The target is a DUF4258 domain-containing protein.

Target sequence: MDIDEVLKCLSNTTKENFKKTEHFEIRMGLRKDNLPTEEGLFEILTKNKPVGILKQKDDKFKVYYEFDEEHDIVVVISIKSVEPLQINLITIFPQDIEKGGRNNES

Starting minibinder sequence: MEFEVRGYRIKFELDIKSEEGKKKIRKPRPIEAPKLIKLMEEKLDNGMSFEKAFELIDYYWIDFANEMEQLLRRKGINTIILSIVKAEKIQ

Predicted complex (target, then binder):
Amino acid sequence: MDIDEVLKCLSNTTKENFKKTEHFEIRMGLRKDNLPTEEGLFEILTKNKPVGILKQKDDKFKVYYEFDEEHDIVVVISIKSVEPLQINLITIFPQDIEKGGRNNES
Amino acid sequence: MEFEVRGYRIKFELDIKSEEGKKKIRKPRPIEAPKLIKLMEEKLDNGMSFEKAFELIDYYWIDFANEMEQLLRRKGINTIILSIVKAEKIQ
């Protein structure tokens, strides 16, 4: 699955297309100070365009979103199926904007 | 860095997209991979399937790659680091 297909999938999501893995829940809880709320995250995922997408391996993608003036967020996803669209959330990190700029390669 | 688990060879890699980043992370083996193998073996001993145990260490290795990427960014080294974990049947 290439980056253009991933971007198309992400442009047509609702909250129900995403499934939180246990790993994601643990990681999000550890880093909540620099991350959106869960509701804010799903608003970003369903309504905002990624500023970058990188293919990890297999069905996994590293997706970059704008969040606030100091941080972007990086979400690692797995696209489990396309019909029905099912996307697993693997992990999430804040990324400082001022020190390194943005990693927006797609 | 390679390990043997249940008849499979498990290989951990970092794909570091810049020479400056490679230089900073050239130390041969982060201690994290042996810890993940111990975790995998513990989960298998407790009845977790090989596929689920491998998925778990793959997820933690993704976290490790991202943590290293963020560490370097704080030091002014802006690089992309992608995680790779492979399993090959030994026979």

All structures here, and all gains, losses and neutral effects, are computational estimates rather than measurements.

The first step introduces R74K, and the variant is predicted to perform on par with the starting design, which remains the reference. Arg74, in helix 3 of the binder, only grazes target Asp96 and Lys99, and the lysine makes no lasting contact. Exchanging one positive side chain for another at so peripheral a site probably leaves little to gain or lose.

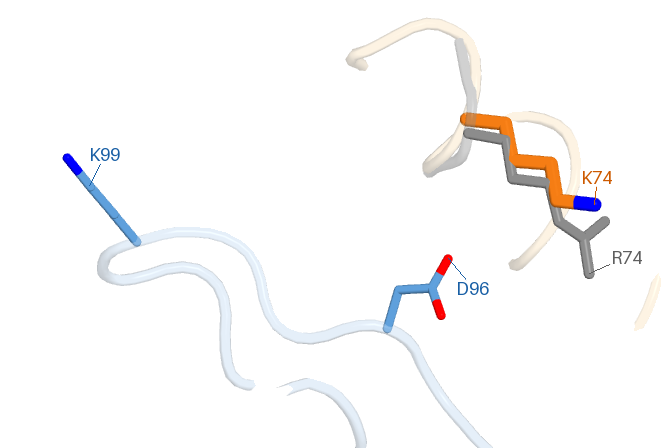
R74K near target Asp96 and Lys99, with the old side chain in gray, the new one in orange and target residues in blue. These views use one predicted model apiece and draw its polar contacts as dashes; the text counts only contacts that most of the models share.

For D58M with R74Q, the computed result is a large loss of binding relative to the reference. Binder Asp58, also in helix 3, forms a salt bridge with target Lys60, whereas methionine can only rest against that lysine. Binder Gln74 and Gln70 gain hydrogen bonds to target Asp96, while binder Arg73 loses its bond to the Asp96 backbone. The missing charge pair is a plausible cause, although this step does not separate the mutations.

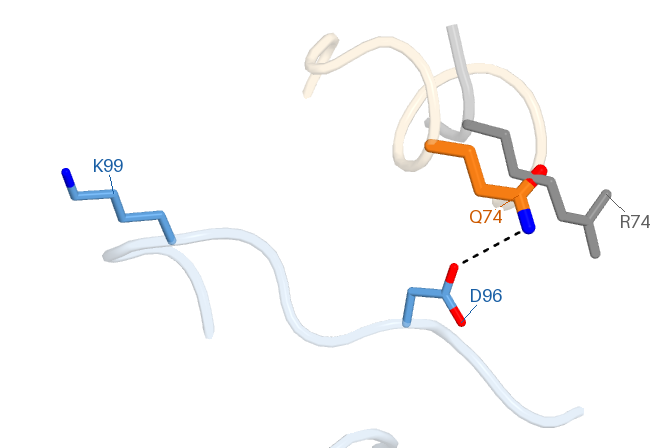
R74Q beside target Asp96 and Lys99.

With Y60G and N66R together, predicted binding is greatly weakened. In the reference, binder Tyr60 lies against target His23, and binder Asn66 hydrogen-bonds to target Lys62 and contacts Phe93. The variant cannot be placed reliably on the target. Glycine removes an aromatic ring and tends to destabilize helices, and arginine brings a long, positive side chain close to a lysine; either could be responsible.

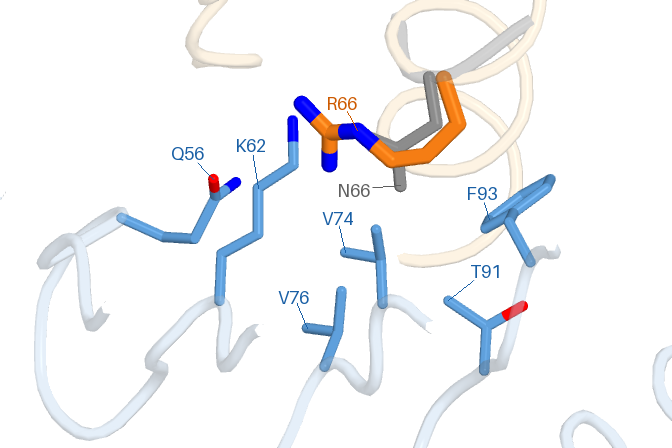
N66R, with the variant laid onto the reference pose, among target residues including Lys62, Val74 and Phe93.

R73Q moves predicted binding downward. From helix 3, binder Arg73 packs against target Gln95 and Gly100 and hydrogen-bonds to the backbone of Asp96 and Gly101. The shorter glutamine merely skims this region. Other contacts rearrange, with binder Ser83 losing its hydrogen bond to target Gln56. Arginine's reach and its capacity to donate hydrogen bonds appear to suit this stretch of target backbone.

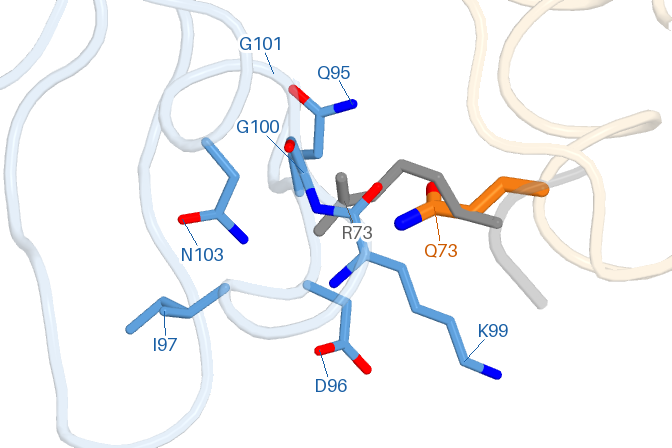
R73Q with nearby target residues, including Gln95, Asp96, Gly100 and Gly101.

The combination of Y60H and I62Y seems to hurt modelled binding severely. In helix 3 of the reference, Tyr60 contacts target His23 and Ile62 makes a hydrophobic contact with target Val76. No dependable arrangement of the complex emerges for the variant. Tyrosine may be too bulky for the space that isoleucine fills, although the smaller, more polar histidine at position 60 could also contribute.

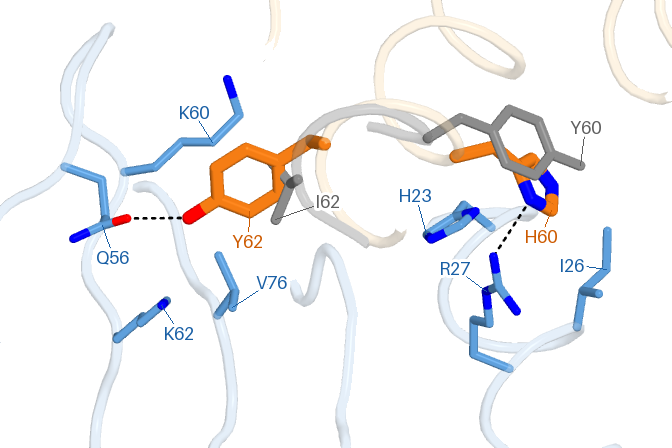
I62Y and Y60H with target residues including His23, Arg27, Lys60 and Val76.

The verdict on N78R is unchanged predicted binding. Asn78, in a binder loop, rests on target Gly100 and hydrogen-bonds to its backbone. Arginine gives this up for glancing contact with target Gly101, Arg102 and Asn103, while binder Leu82 gains packing against target Gln56. The original loop contact seems dispensable or readily compensated, and the mutation is not kept.

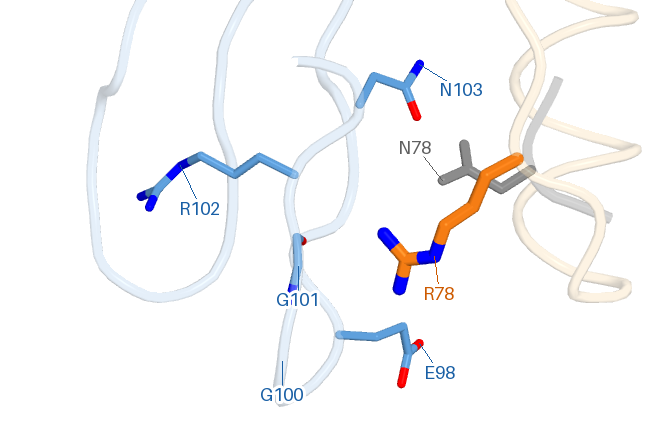
N78R beside target Glu98 and Gly100 through Asn103.

Against the target, the variant carrying D63P and S83T is predicted to perform far worse than the reference. Binder Asp63 hydrogen-bonds to target His23 and Thr91 and forms a salt bridge with Arg27, while Ser83, in binder strand 3, hydrogen-bonds to target Gln56. The variant's position on the target is uncertain. Proline is the likelier cause, since it removes the carboxylate and tends to disrupt a helix, but neither mutation is tested alone.

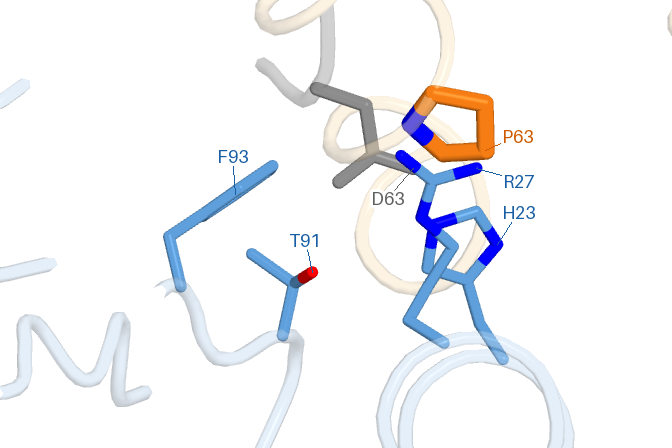
D63P, with the variant laid onto the reference pose, near target His23, Arg27, Thr91 and Phe93.

When L82F is examined, the computed result is parity with the reference. Leu82, in binder strand 3, lies at the edge of contact with target Lys55, Gln56 and Lys62. Phenylalanine packs more fully, against target Leu54, Lys55 and Gln56, and binder Ile62 and Asp63 also gain contacts. However, binder Gln70 leaves target Gln95 and binder Ser83 loses its bond to target Gln56. These effects may cancel, and leucine is retained.

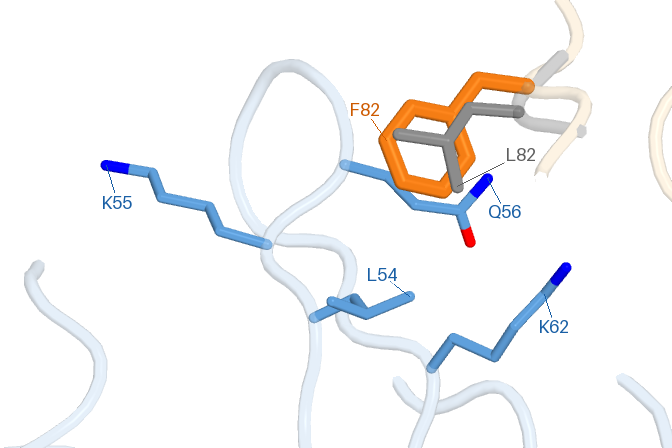
L82F with target Leu54, Lys55, Gln56 and Lys62.

For Y59I with L82Y, the prediction is sharply weakened binding. Tyr59, in binder helix 3, sits against target His23 and Ile90 in the reference, but the variant yields no trustworthy model of the complex. Because position 82 accepts phenylalanine, suspicion falls on the loss of the broad ring at position 59. A penalty from the hydroxyl of binder Tyr82 cannot be excluded.

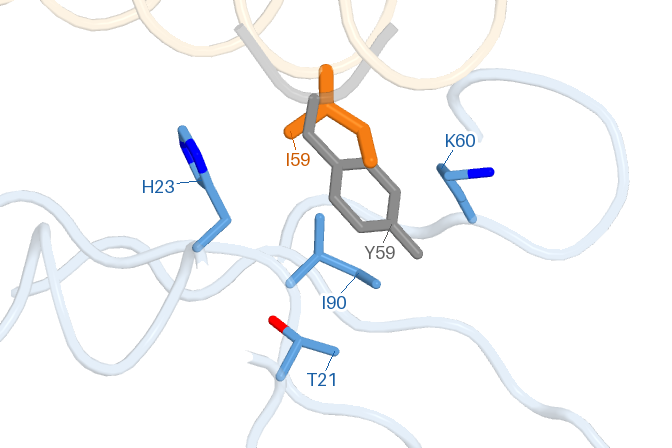
Y59I with target Thr21, His23, Lys60 and Ile90.

With D58L, the direction of predicted binding is steeply downward. The salt bridge from binder Asp58 to target Lys60 disappears, and leucine scarcely meets the lysine. Binder Gln70 again gains hydrogen bonds to target Asp96 as binder Arg73 loses its own. Since this mutation stands alone, it strengthens the inference from the methionine variant that position 58 needs a negative charge opposite the lysine.

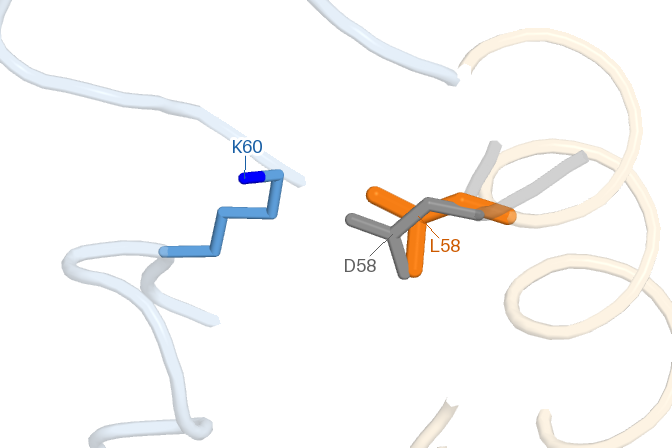
D58L opposite target Lys60.

The I80S mutation seems to help predicted binding, and this variant becomes the reference. Ile80, in the binder loop before strand 3, packs against target Leu54; serine instead hydrogen-bonds to target Tyr64. Nearby, binder Leu82 now settles against target Leu54, Gln56 and Lys62. The small polar side chain may thus add a hydrogen bond while allowing its neighbor to take over the hydrophobic contact.

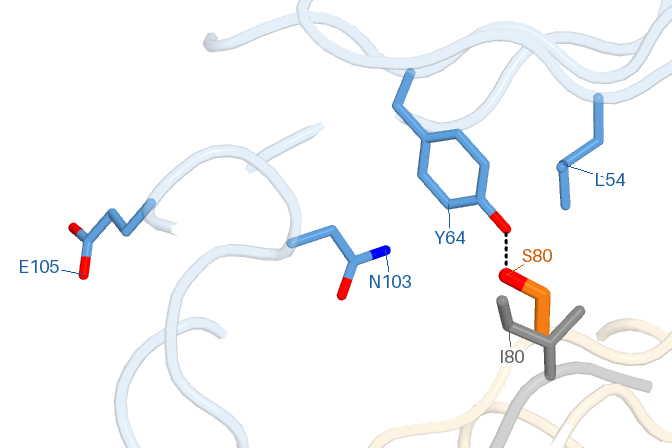
I80S with target Leu54, Tyr64, Asn103 and Glu105.

The computed verdict on I62Y with L82N is greatly reduced binding. The mutations replace binder Ile62, which contacts target Val76, and the newly engaged binder Leu82. No convincing bound orientation is found, so the new contacts are unknown. Both variants containing Tyr62 fare badly, which is consistent with crowding there, but the polar asparagine may also be a poor substitute for leucine.

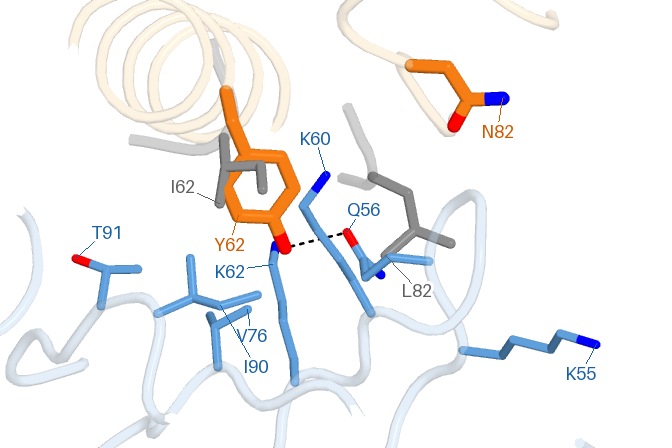
I62Y and L82N among target residues including Gln56, Lys60, Lys62 and Val76.

The variant with Y60F and N66Q is predicted to perform better than the reference, and both mutations are carried forward alongside I80S. Binder Phe60 keeps the contact with target His23 and adds one with Arg27. Binder Gln66, a methylene longer than asparagine, preserves the hydrogen bond to target Lys62 and the packing against Phe93 while also reaching Val74. Binder Gln70 gains hydrogen bonds to target Gln95 and the Pro94 backbone, although binder Glu67 loses its salt bridge to target Arg27 and binder Arg73 no longer rests on target Gly100. Both substitutions appear to extend packing while conserving the existing chemistry, and neither can be credited alone.

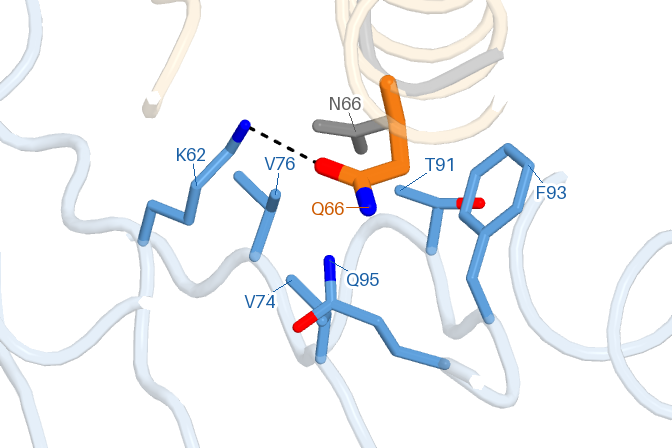
N66Q with target residues including Lys62, Val74 and Phe93.

For M40I with T79V, the result is a loss of predicted binding relative to the new reference. Neither Met40, in binder helix 2, nor Thr79, in a binder loop, holds a stable contact with the target, and nor do their replacements. Binder Arg73 trades its hydrogen bond to the target Asp96 backbone for one to Gln95. The contacts do not clearly explain the loss, which may be indirect.

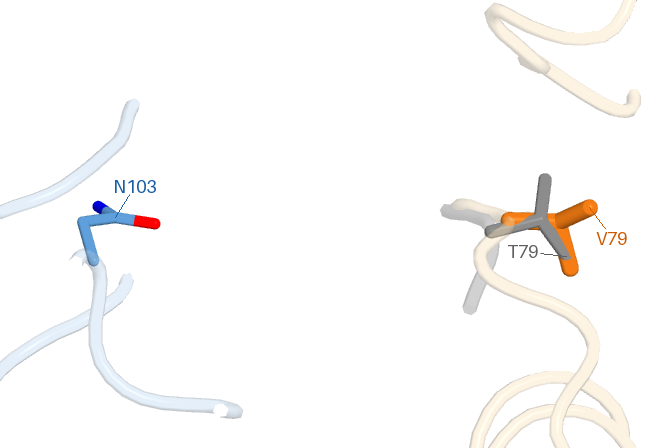
T79V near target Asn103.

With E67D and L82E, the computed call is much weaker binding, and the binder shifts on the target. Glu67, in binder helix 3, lies against target Phe93, which the shorter aspartate hardly reaches. Binder Glu82 abandons leucine's contacts with target Leu54, Gln56 and Lys62, instead touching Lys57 and hydrogen-bonding to its backbone. Binder Gln66 loses target Val74, and binder Glu69 loses its hydrogen bonds to target Tyr64 and Gln95. Poorer packing at either mutated site could underlie this wider disruption.

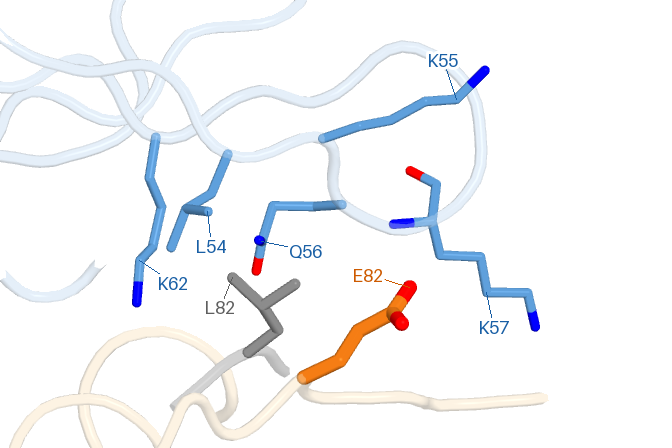
L82E beside target Leu54 through Lys57 and Lys62.

L82R sends predicted binding far downward. Of leucine's partners on the target, arginine keeps only Gln56, losing Leu54 and Lys62. Binder Ser80 switches from target Tyr64 to Asn103, and binder Gln70 and Arg73 lose hydrogen bonds to target Gln95 and the Asp96 backbone, respectively. A positive charge probably sits poorly between a leucine and a lysine. Together with the earlier tolerance of phenylalanine, this suggests that position 82 favors a nonpolar side chain.

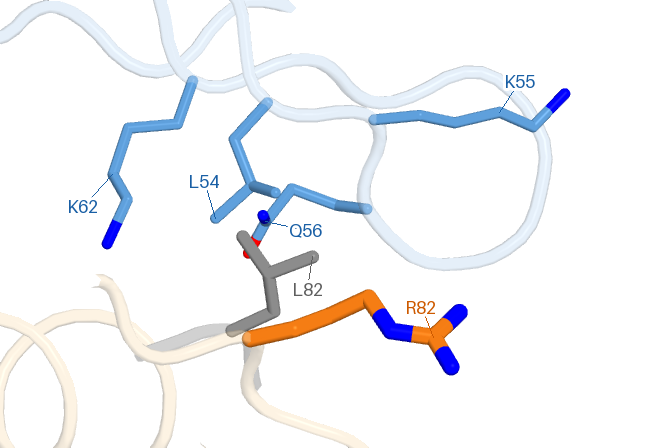
L82R with target Leu54, Lys55, Gln56 and Lys62.

The R26K mutation seems to do nothing to predicted binding and is not adopted. Position 26 lies in a binder loop where neither arginine nor lysine steadily engages the target. A neutral result is consistent with a charge-preserving exchange away from the interface.

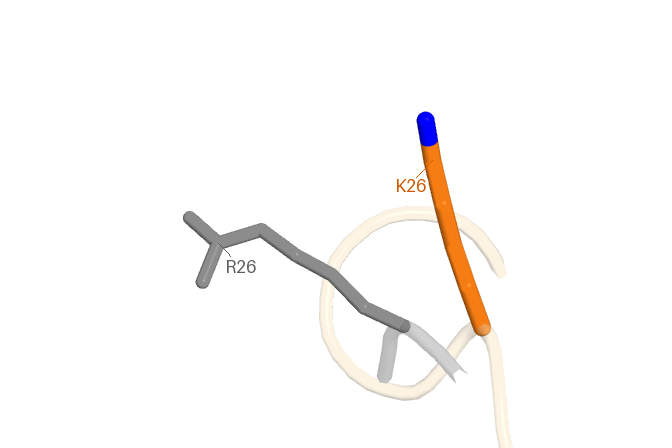
R26K, with no target residue close enough to be drawn.

The best design overall carries Y60F, N66Q and I80S. It is predicted to bind far better than the starting design, and its interface is modelled with confidence.

Final minibinder sequence: MEFEVRGYRIKFELDIKSEEGKKKIRKPRPIEAPKLIKLMEEKLDNGMSFEKAFELIDYFWIDFAQEMEQLLRRKGINTSILSIVKAEKIQ

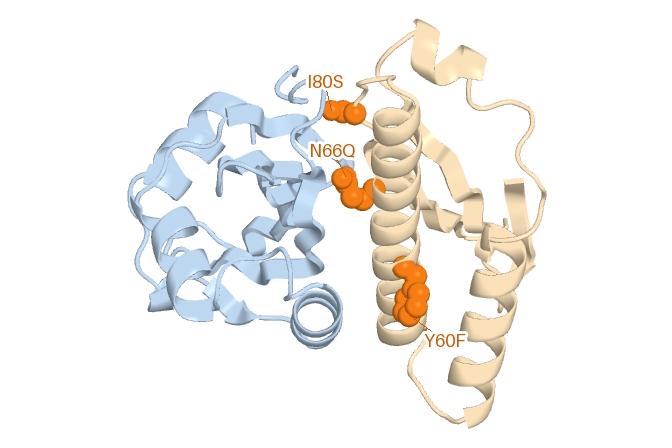
The whole final complex, with the target in pale blue, the binder in pale orange and side chains that differ from the start as orange spheres.

The predictions favor a binder whose helix 3 meets the target's basic residues with acidic side chains: binder Asp58, Asp63 and Glu69 pair with target Lys60, Arg27 and Lys62, respectively. Around these, they favor aromatic rings at binder positions 59 and 60 against target His23, and a compact hydrophobic residue at 62 against target Val76. Longer polar side chains complete the helix face. Binder Gln66 bonds to target Lys62 while packing against Val74 and Phe93, and binder Gln70 and Arg73 hold the target segment from Pro94 to Asp96. Beyond the helix, the preferred arrangement is a small hydrogen-bonding residue at binder position 80 facing target Tyr64, and a nonpolar residue at 82 against target Leu54, Gln56 and Lys62. On either side of it, binder Ile81 and Ser83 make backbone hydrogen bonds with the target.

The predictions argue against a hydrophobic replacement for binder Asp58, shortening Arg73 to glutamine, or placing a charge, particularly arginine, at 82. On the less direct evidence of paired mutations, they also disfavor glycine or proline in helix 3, loss of the ring at 59, tyrosine at 62 and arginine at 66. The substitutions tried at binder positions 26, 74 and 78 are tolerated but bring no expected gain.